# Fitting an antibody to a DUF7455 domain

A surface that mixes greasy side chains with charges poses an awkward chemical problem: a binder has to cover the hydrocarbon without stranding polar groups away from water. This site, on a DUF7455 domain-containing protein from Actinomycetota, combined leucine-rich strands, a helix bearing a tyrosine, and loops carrying aspartate and arginine.

Target: MSSQITMEQTPLNSLDRCDRCGAQAYVRAILVSGGQLLFCSHHAKSYAEGLKPVAAVIQDETQKLANQAAN

Starting antibody Fv: VH: QVQLVQSGGEVKKPGASVKVSCKASGYTLTGYYLSWVRQAPGQGLEWMGWILPNTGNTKYAQKVQGRVSMTIDTHTSTANMELRSLRSDDTAVYYCAKSLLTYSSSGDYLARAVWGQGTTVTVSS VL: DVVMTQSPLSLPVTLGQPASISCRSSQSLLFGDLALLFSWFQQRPGQSPRRLIYKASTLASGVPDRFSGSGSGTDFTLKISRVEAEDVGVYYCMQDLQYPVTFGGGTKVEIK

The two are predicted to dock like this:
């Protein structure tokens, strides 16, 4: 069972942009190397398989979108 | 202003250990990786590893795995890197660096890369 | 490990003229179609390194716009549109896609 590294990170906000498309980011992926990528909810899904072998931490704030849609 | 202030230079014999400290000021420890990089005389930069301040989790370069320990004292906002079983080829300037690695958060001034001034470690017999 | 090969190793330049530094990686630095886990650093004589470019082409805060970065895959370039005296130093590329993090060997820029 791989352990997730838990980090206290600055919450994502409207200034944080998806590295693929420039839309608001809701996911931060931190790689084993320590490098970081930001994704909107769409591209977080698109890159999910590629992230599995290299990601150390996934900071997933997509629940914010689910909360907004429910309102 | 964010600063990283490192401990003074040291002269060591082969087989000894060295501890280099890196004190942060101007920010609270957050989830930003703190990295250690060294530079042998006349040579380029070599990554040694990183530590996450909040958890103490580490990842070390394989070349130094087993000889290095990186720790954080959140009370004093001080990171420490200990390198054991020193060899002459460990002679280098040792840097700590905040946010050395690629970081995508725009507008967050804490995401800026900041380097310590460097600590010279000389290993001679 | 990903080997980062810089050229040239030494770059004598004339003030006011353009300069270009190349970095080639031994493995592709693409993550999917993204080539963003790549940075350029400058180390002036007697100083700590500082970041110039991150995400291959984004200028770090406080860096003059005469610096630019480009590239993808295995080939990356740092350009200085008009070299100034304060640009003397050693320039390093770095990748942080793959463990371990690796740097190029450096390019020494000097005024001739």

Every structure and binding outcome here came from a prediction model, and none was measured in an experiment. H: and L: mark the antibody's heavy and light chains, each numbered sequentially, and residues without a prefix belong to the target. Each mutant was built on, and compared with, the best design so far, called the working design.

## The heavy-chain loops and their neighbours

The mutant H:Y32E, in CDR-H1, was predicted to bind better and became the working design. The tyrosine had only grazed M7 and T10, and the glutamate found no lasting partner. Elsewhere, H:S106 settled against L15 and L:F31 reached V54, while H:W50 and H:K59 let go of V32. Any benefit was probably indirect.

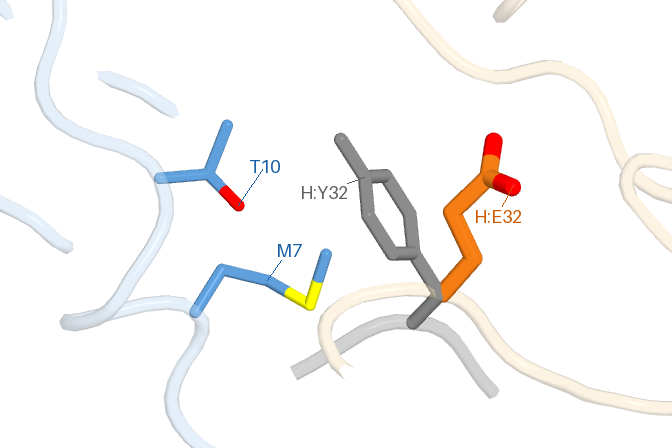
H:Y32E near target M7 and T10, with the old side chain gray, the new one orange and target residues blue. Here and below, any dashes link polar atoms that lie close in one sampled model; only those that persist from model to model count as bonds in the text.

Pairing H:L52N in CDR-H2 with L:L34I in CDR-L1 left predicted binding about the same, and neither edit was kept. H:52 remained marginal, brushing E8 instead of T6 and M7. Isoleucine at L:34 covered R20, F39 and Y47 as leucine had, so either shape seemed to fit.

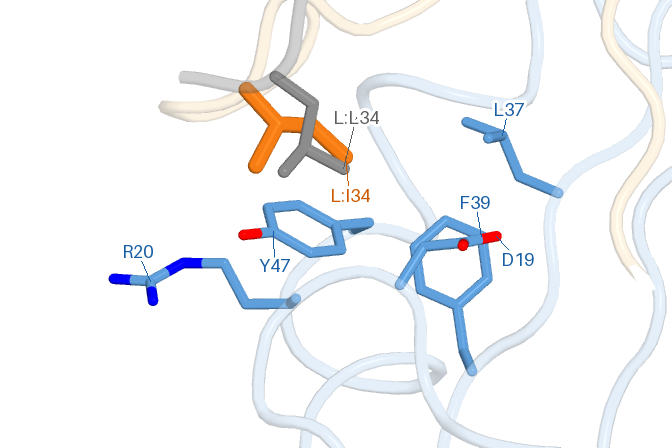
L:L34I with target D19, R20, L37, F39 and Y47.

Two CDR-H3 edits, H:Y103L and H:S106T, gave a mutant predicted to bind worse. Threonine preserved serine's contacts with L15 and D16, but leucine hardly reached Q36, where the tyrosine had rested. H:S104 also lost its hydrogen bond to D19. The missing ring was a plausible cause, though it was not tested alone.

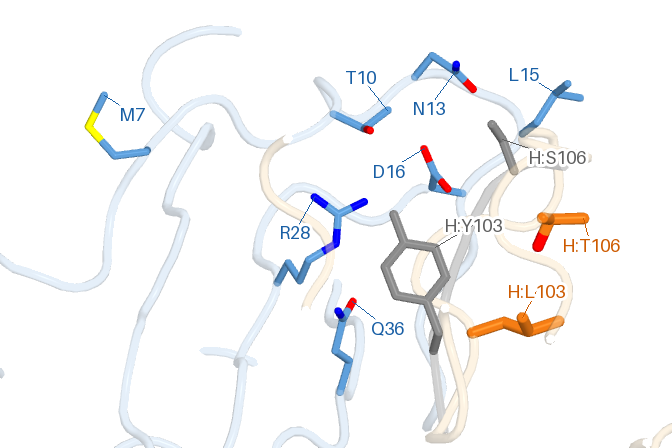
H:S106T and H:Y103L with target M7, T10, N13, L15, D16, R28 and Q36.

## CDR-L1 and the target helix

With H:N57D in CDR-H2 and L:F31H in CDR-L1, the antibody was predicted to bind far worse. The aspartate gained hydrogen bonds to T6. However, phenylalanine had spread across L37, Y47, G50, L51 and V54, and histidine retained only Y47. A polar ring probably suited this greasy patch poorly.

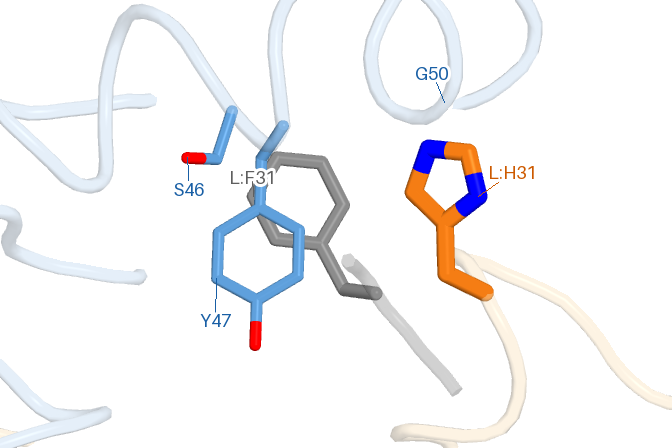
L:F31H by target S46, Y47 and G50, with the old binder superimposed on the new pose.

H:N54S in CDR-H2, together with L:F31L, was predicted to bind better, and both edits entered the working design. H:54 stayed peripheral, skimming E8 in place of T6. Leucine covered less than phenylalanine, just G50 and L51, while L:L97 picked up V54. A compact hydrophobe may have let the neighbouring loop approach, but the serine could also have contributed.

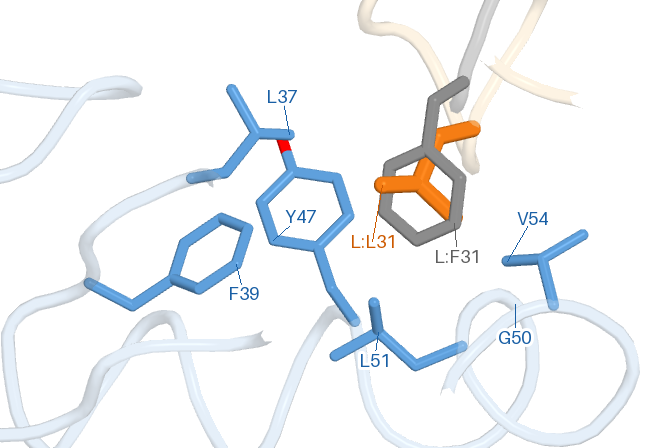
L:F31L with target L37, F39, Y47, G50, L51 and V54.

Combining H:G31T in CDR-H1 with L:L31D produced a mutant predicted to bind far worse. Threonine lost glycine's faint touch on Q36. Aspartate abandoned G50 and L51 for Y47, and L:D33 lost its hydrogen bond to that tyrosine. As with histidine, the likely problem was polarity against a nonpolar face, since burying a carboxylate is costly.

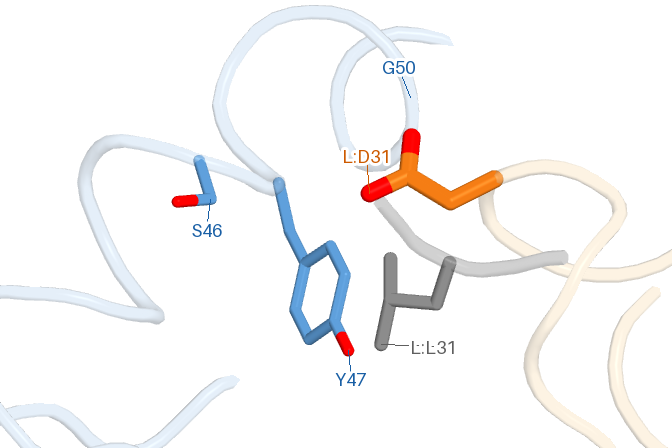
L:L31D by target S46, Y47 and G50, with the old binder superimposed on the new pose.

L:L31F plus L:Y99F in CDR-L3 was predicted to bind worse. The restored ring at L:31 added L37 and Y47, and L:F99 touched S33 as well as V32. Yet L:L97 left V54, and H:W50 no longer lay against S33 and G34. Wider contact at the edited positions may have come at their neighbours' expense.

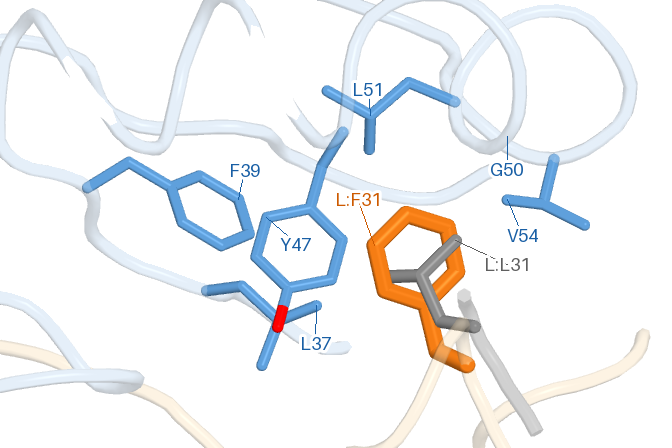
L:L31F with target L37, F39, Y47, G50, L51 and V54.

## H:57 and the loops around it

The pair H:N57K and H:S106Q was predicted to bind about as well as the working design, which stayed unchanged. Neither asparagine nor lysine at H:57 held on to the target. Glutamine gave up serine's L15 contact and backbone hydrogen bond to D16, suggesting that these mattered little.

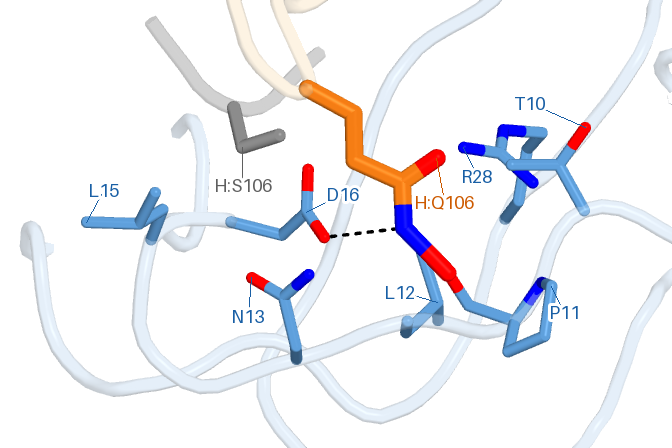
H:S106Q with target T10, P11, L12, N13, L15, D16 and R28.

When H:N57E accompanied L:L31F, the mutant was predicted to bind worse. Glutamate, like asparagine, found no partner. Phenylalanine extended from G50 and L51 to L37, F39, Y47 and V54, and L:L97 again lost V54. The repeat pointed toward leucine as the better fit at L:31, although a cost from the added negative charge could not be excluded.

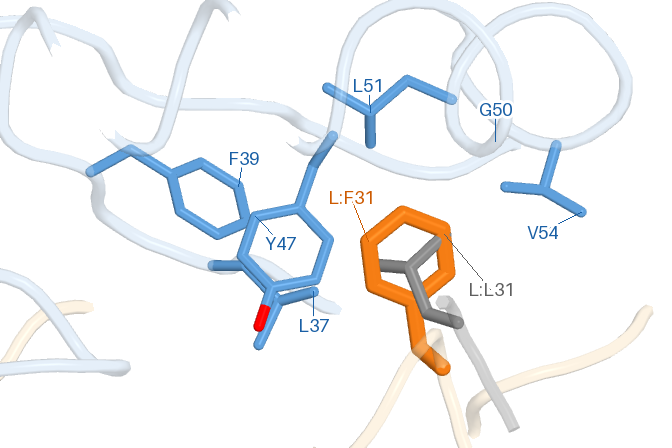
L:L31F among target L37, F39, Y47, G50, L51 and V54.

H:N57R with H:S106N made no real difference to predicted binding and was set aside. Arginine stayed clear of the target, like the residue it replaced. Asparagine at H:106 retained L15 and the hydrogen bond to D16, a main-chain bond that needed no particular side chain.

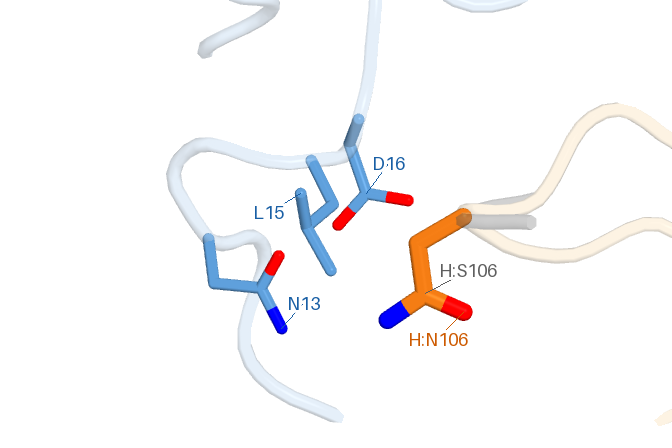
H:S106N with target N13, L15 and D16.

## Between the charged loop and the strands

On its own, L:D33L in CDR-L1 was predicted to bind far worse. The aspartate had formed a salt bridge with R20 and a hydrogen bond with Y47. Leucine could form neither and leaned on Y47 and L51, while L:L34 slipped off F39 and Y47. The carboxylate apparently helped position the loop, and new CDR-H3 hydrogen bonds did not compensate.

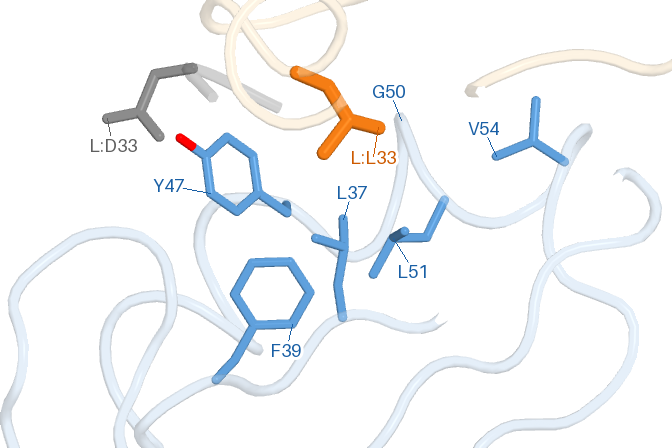
L:D33L by target L37, F39, Y47, G50, L51 and V54, with the old binder superimposed on the new pose.

Another single CDR-L1 edit, L:L37G, was also predicted to bind far worse. The leucine had nestled against the target's L31 and L37, whereas glycine reached neither, and L:L34 lost F39. Removing the side chain probably uncovered a hydrophobic patch and loosened the loop.

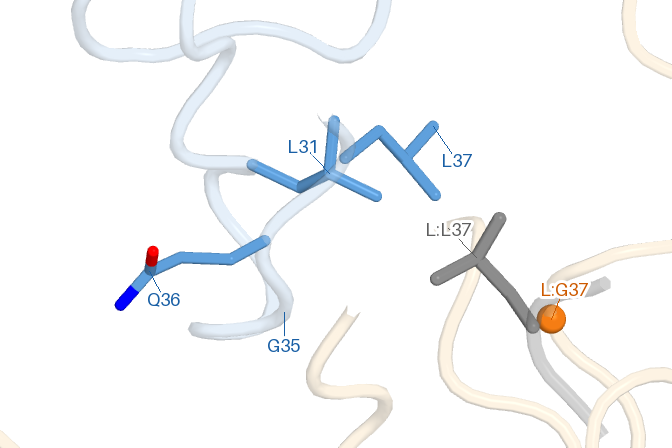
L:L37G with target L31, G35, Q36 and L37.

The mutant carrying H:T102I in CDR-H3 and L:L36S in CDR-L1 was predicted to bind far worse. H:102 exchanged a backbone-to-backbone hydrogen bond with Q36 for simple contact, and serine lost leucine's hold on L37. H:Y103 and H:S104 also parted from Q36 and D19, respectively. Either edit could have weakened the grip on this strand.

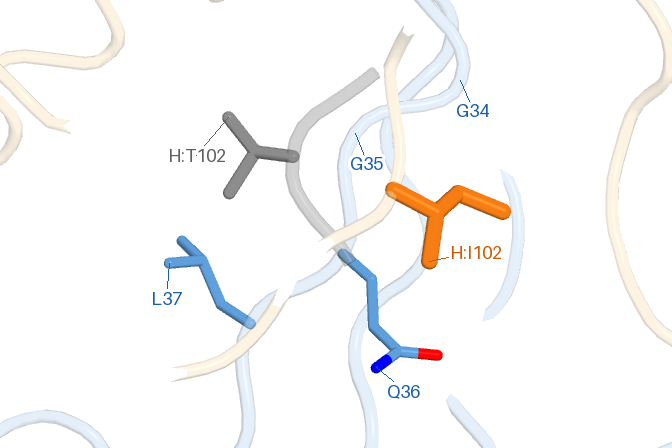
H:T102I with target G34, G35, Q36 and L37.

## The rim near D16 and Y47

Predicted binding held about steady with H:S106G and the CDR-L1 edit L:G32N, and neither was adopted. Glycine at H:106 lost L15 but kept the backbone bond to D16. Asparagine turned a glancing contact with Y47 into a fuller one and hydrogen-bonded to the S46 backbone, with no net benefit.

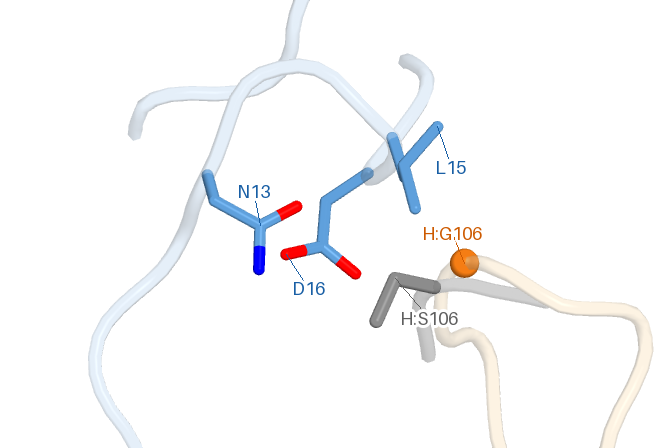
H:S106G with target N13, L15 and D16.

H:S106A alone was predicted to bind much the same, so serine stayed. Alanine preserved both the L15 contact and the backbone bond to D16, implying that the hydroxyl was dispensable.

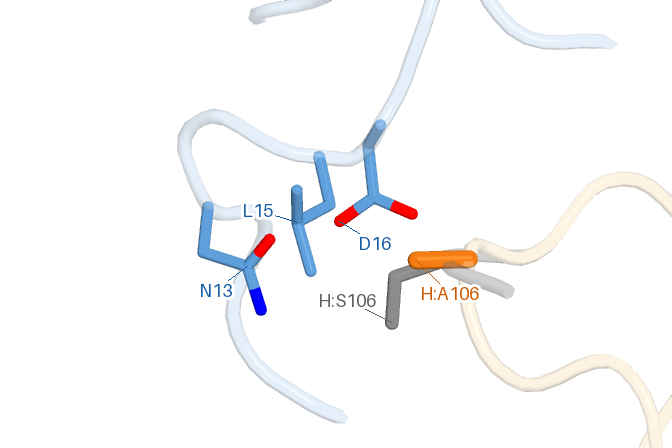
H:S106A with target N13, L15 and D16.

L:G32D combined with L:L37Y was predicted to bind far worse. Aspartate pressed closer to Y47 than glycine had, and tyrosine added G35 to leucine's contacts with L31 and L37. H:S106 lost its bond to D16, but the contacts did not explain so large a drop. Crowding by the ring or repulsion between L:D32 and L:D33 were possibilities.

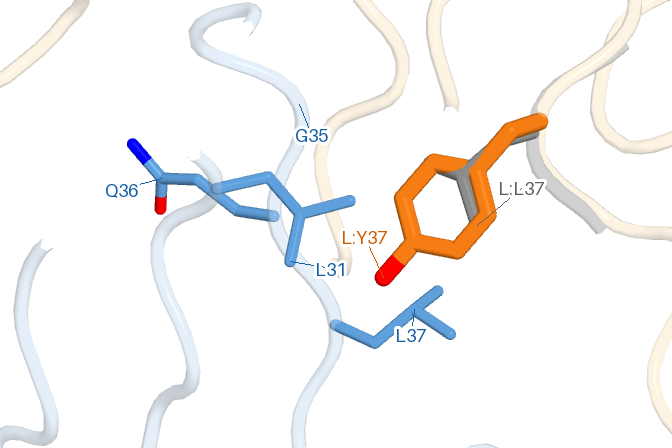
L:L37Y with target L31, G35, Q36 and L37.

## The turn around G34 and the flanking loops

H:Y33F in CDR-H1 with H:L52N was predicted to bind better, and this mutant became the working design. Phenylalanine kept tyrosine's contacts with I30 and G34, and both edited positions released M7. H:W50 regained its hydrogen bond to the V32 backbone, H:K59 returned to V32, and L:V101 met S33. The loops may have seated better on the turn. H:L52N had appeared in a neutral pair earlier, but on a different background, so the credit could not be assigned.

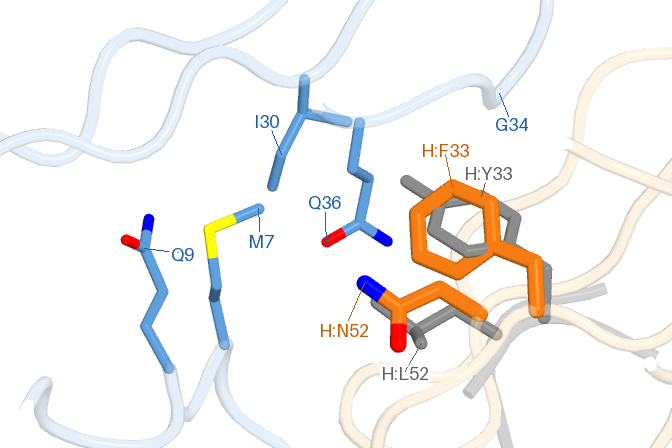
H:Y33F and H:L52N with target M7, Q9, I30, G34 and Q36.

H:S105T in CDR-H3 and L:A56V in CDR-L2 left predicted binding essentially unchanged and were not retained. Threonine only skirted D16, as serine had, and neither residue at L:56 engaged the target. Both positions seemed to have room for extra bulk.

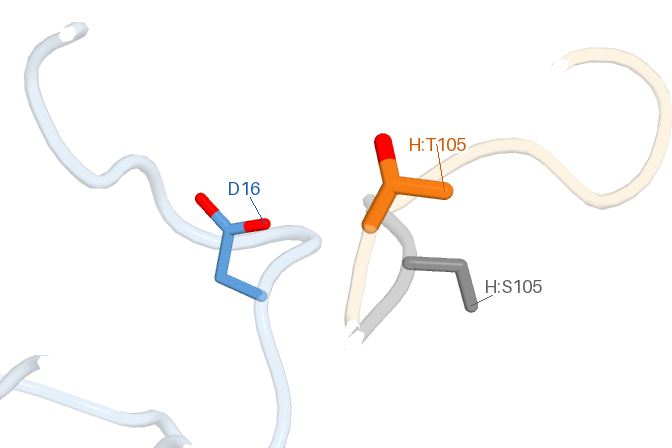
H:S105T with target D16.

## The whole interface

The best design overall carried H:Y32E, H:Y33F, H:L52N, H:N54S and L:F31L. It was predicted to bind far better than the starting antibody, with a confidently modelled interface.

Final design: VH: QVQLVQSGGEVKKPGASVKVSCKASGYTLTGEFLSWVRQAPGQGLEWMGWINPSTGNTKYAQKVQGRVSMTIDTHTSTANMELRSLRSDDTAVYYCAKSLLTYSSSGDYLARAVWGQGTTVTVSS VL: DVVMTQSPLSLPVTLGQPASISCRSSQSLLLGDLALLFSWFQQRPGQSPRRLIYKASTLASGVPDRFSGSGSGTDFTLKISRVEAEDVGVYYCMQDLQYPVTFGGGTKVEIK

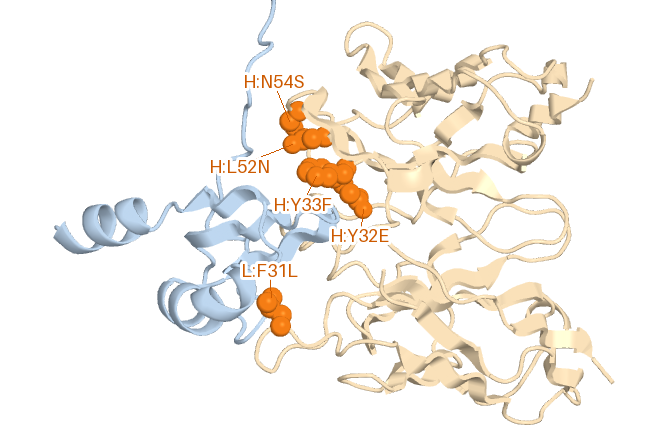
The final complex, with the target pale blue, the binder pale orange and side chains that differ from the start shown as orange spheres.

The predictions favored a largely hydrophobic CDR-L1 with a well-placed acid. Leucine suited L:31, against G50 and L51, and L:37, against L31 and L37. L:L36 also covered L37, while L:34 took leucine or isoleucine over R20, F39 and Y47. Aspartate was preferred to leucine at L:33, where it kept its hydrogen bond to Y47, although the R20 salt bridge was not evident in the final model.

Around the turn, the favored design set aromatic H:F33 and H:W50 against I30, S33 and G34, with H:K59 and L:Y99 on V32. H:T102 paired with the Q36 backbone and H:Y103 lay against the same residue, while H:S104 and L:K55 supplied a hydrogen bond and a positive charge for D19. H:105 and H:106 appeared tolerant.

The clearest predicted costs came from removing the carboxylate at L:33 or the side chain at L:37. Paired edits also argued against polar residues or phenylalanine at L:31, tyrosine at L:37, serine at L:36, and disturbing H:102 or H:103. On this target, the models favored compact hydrophobes and matched polar partners over larger side chains that merely touched more.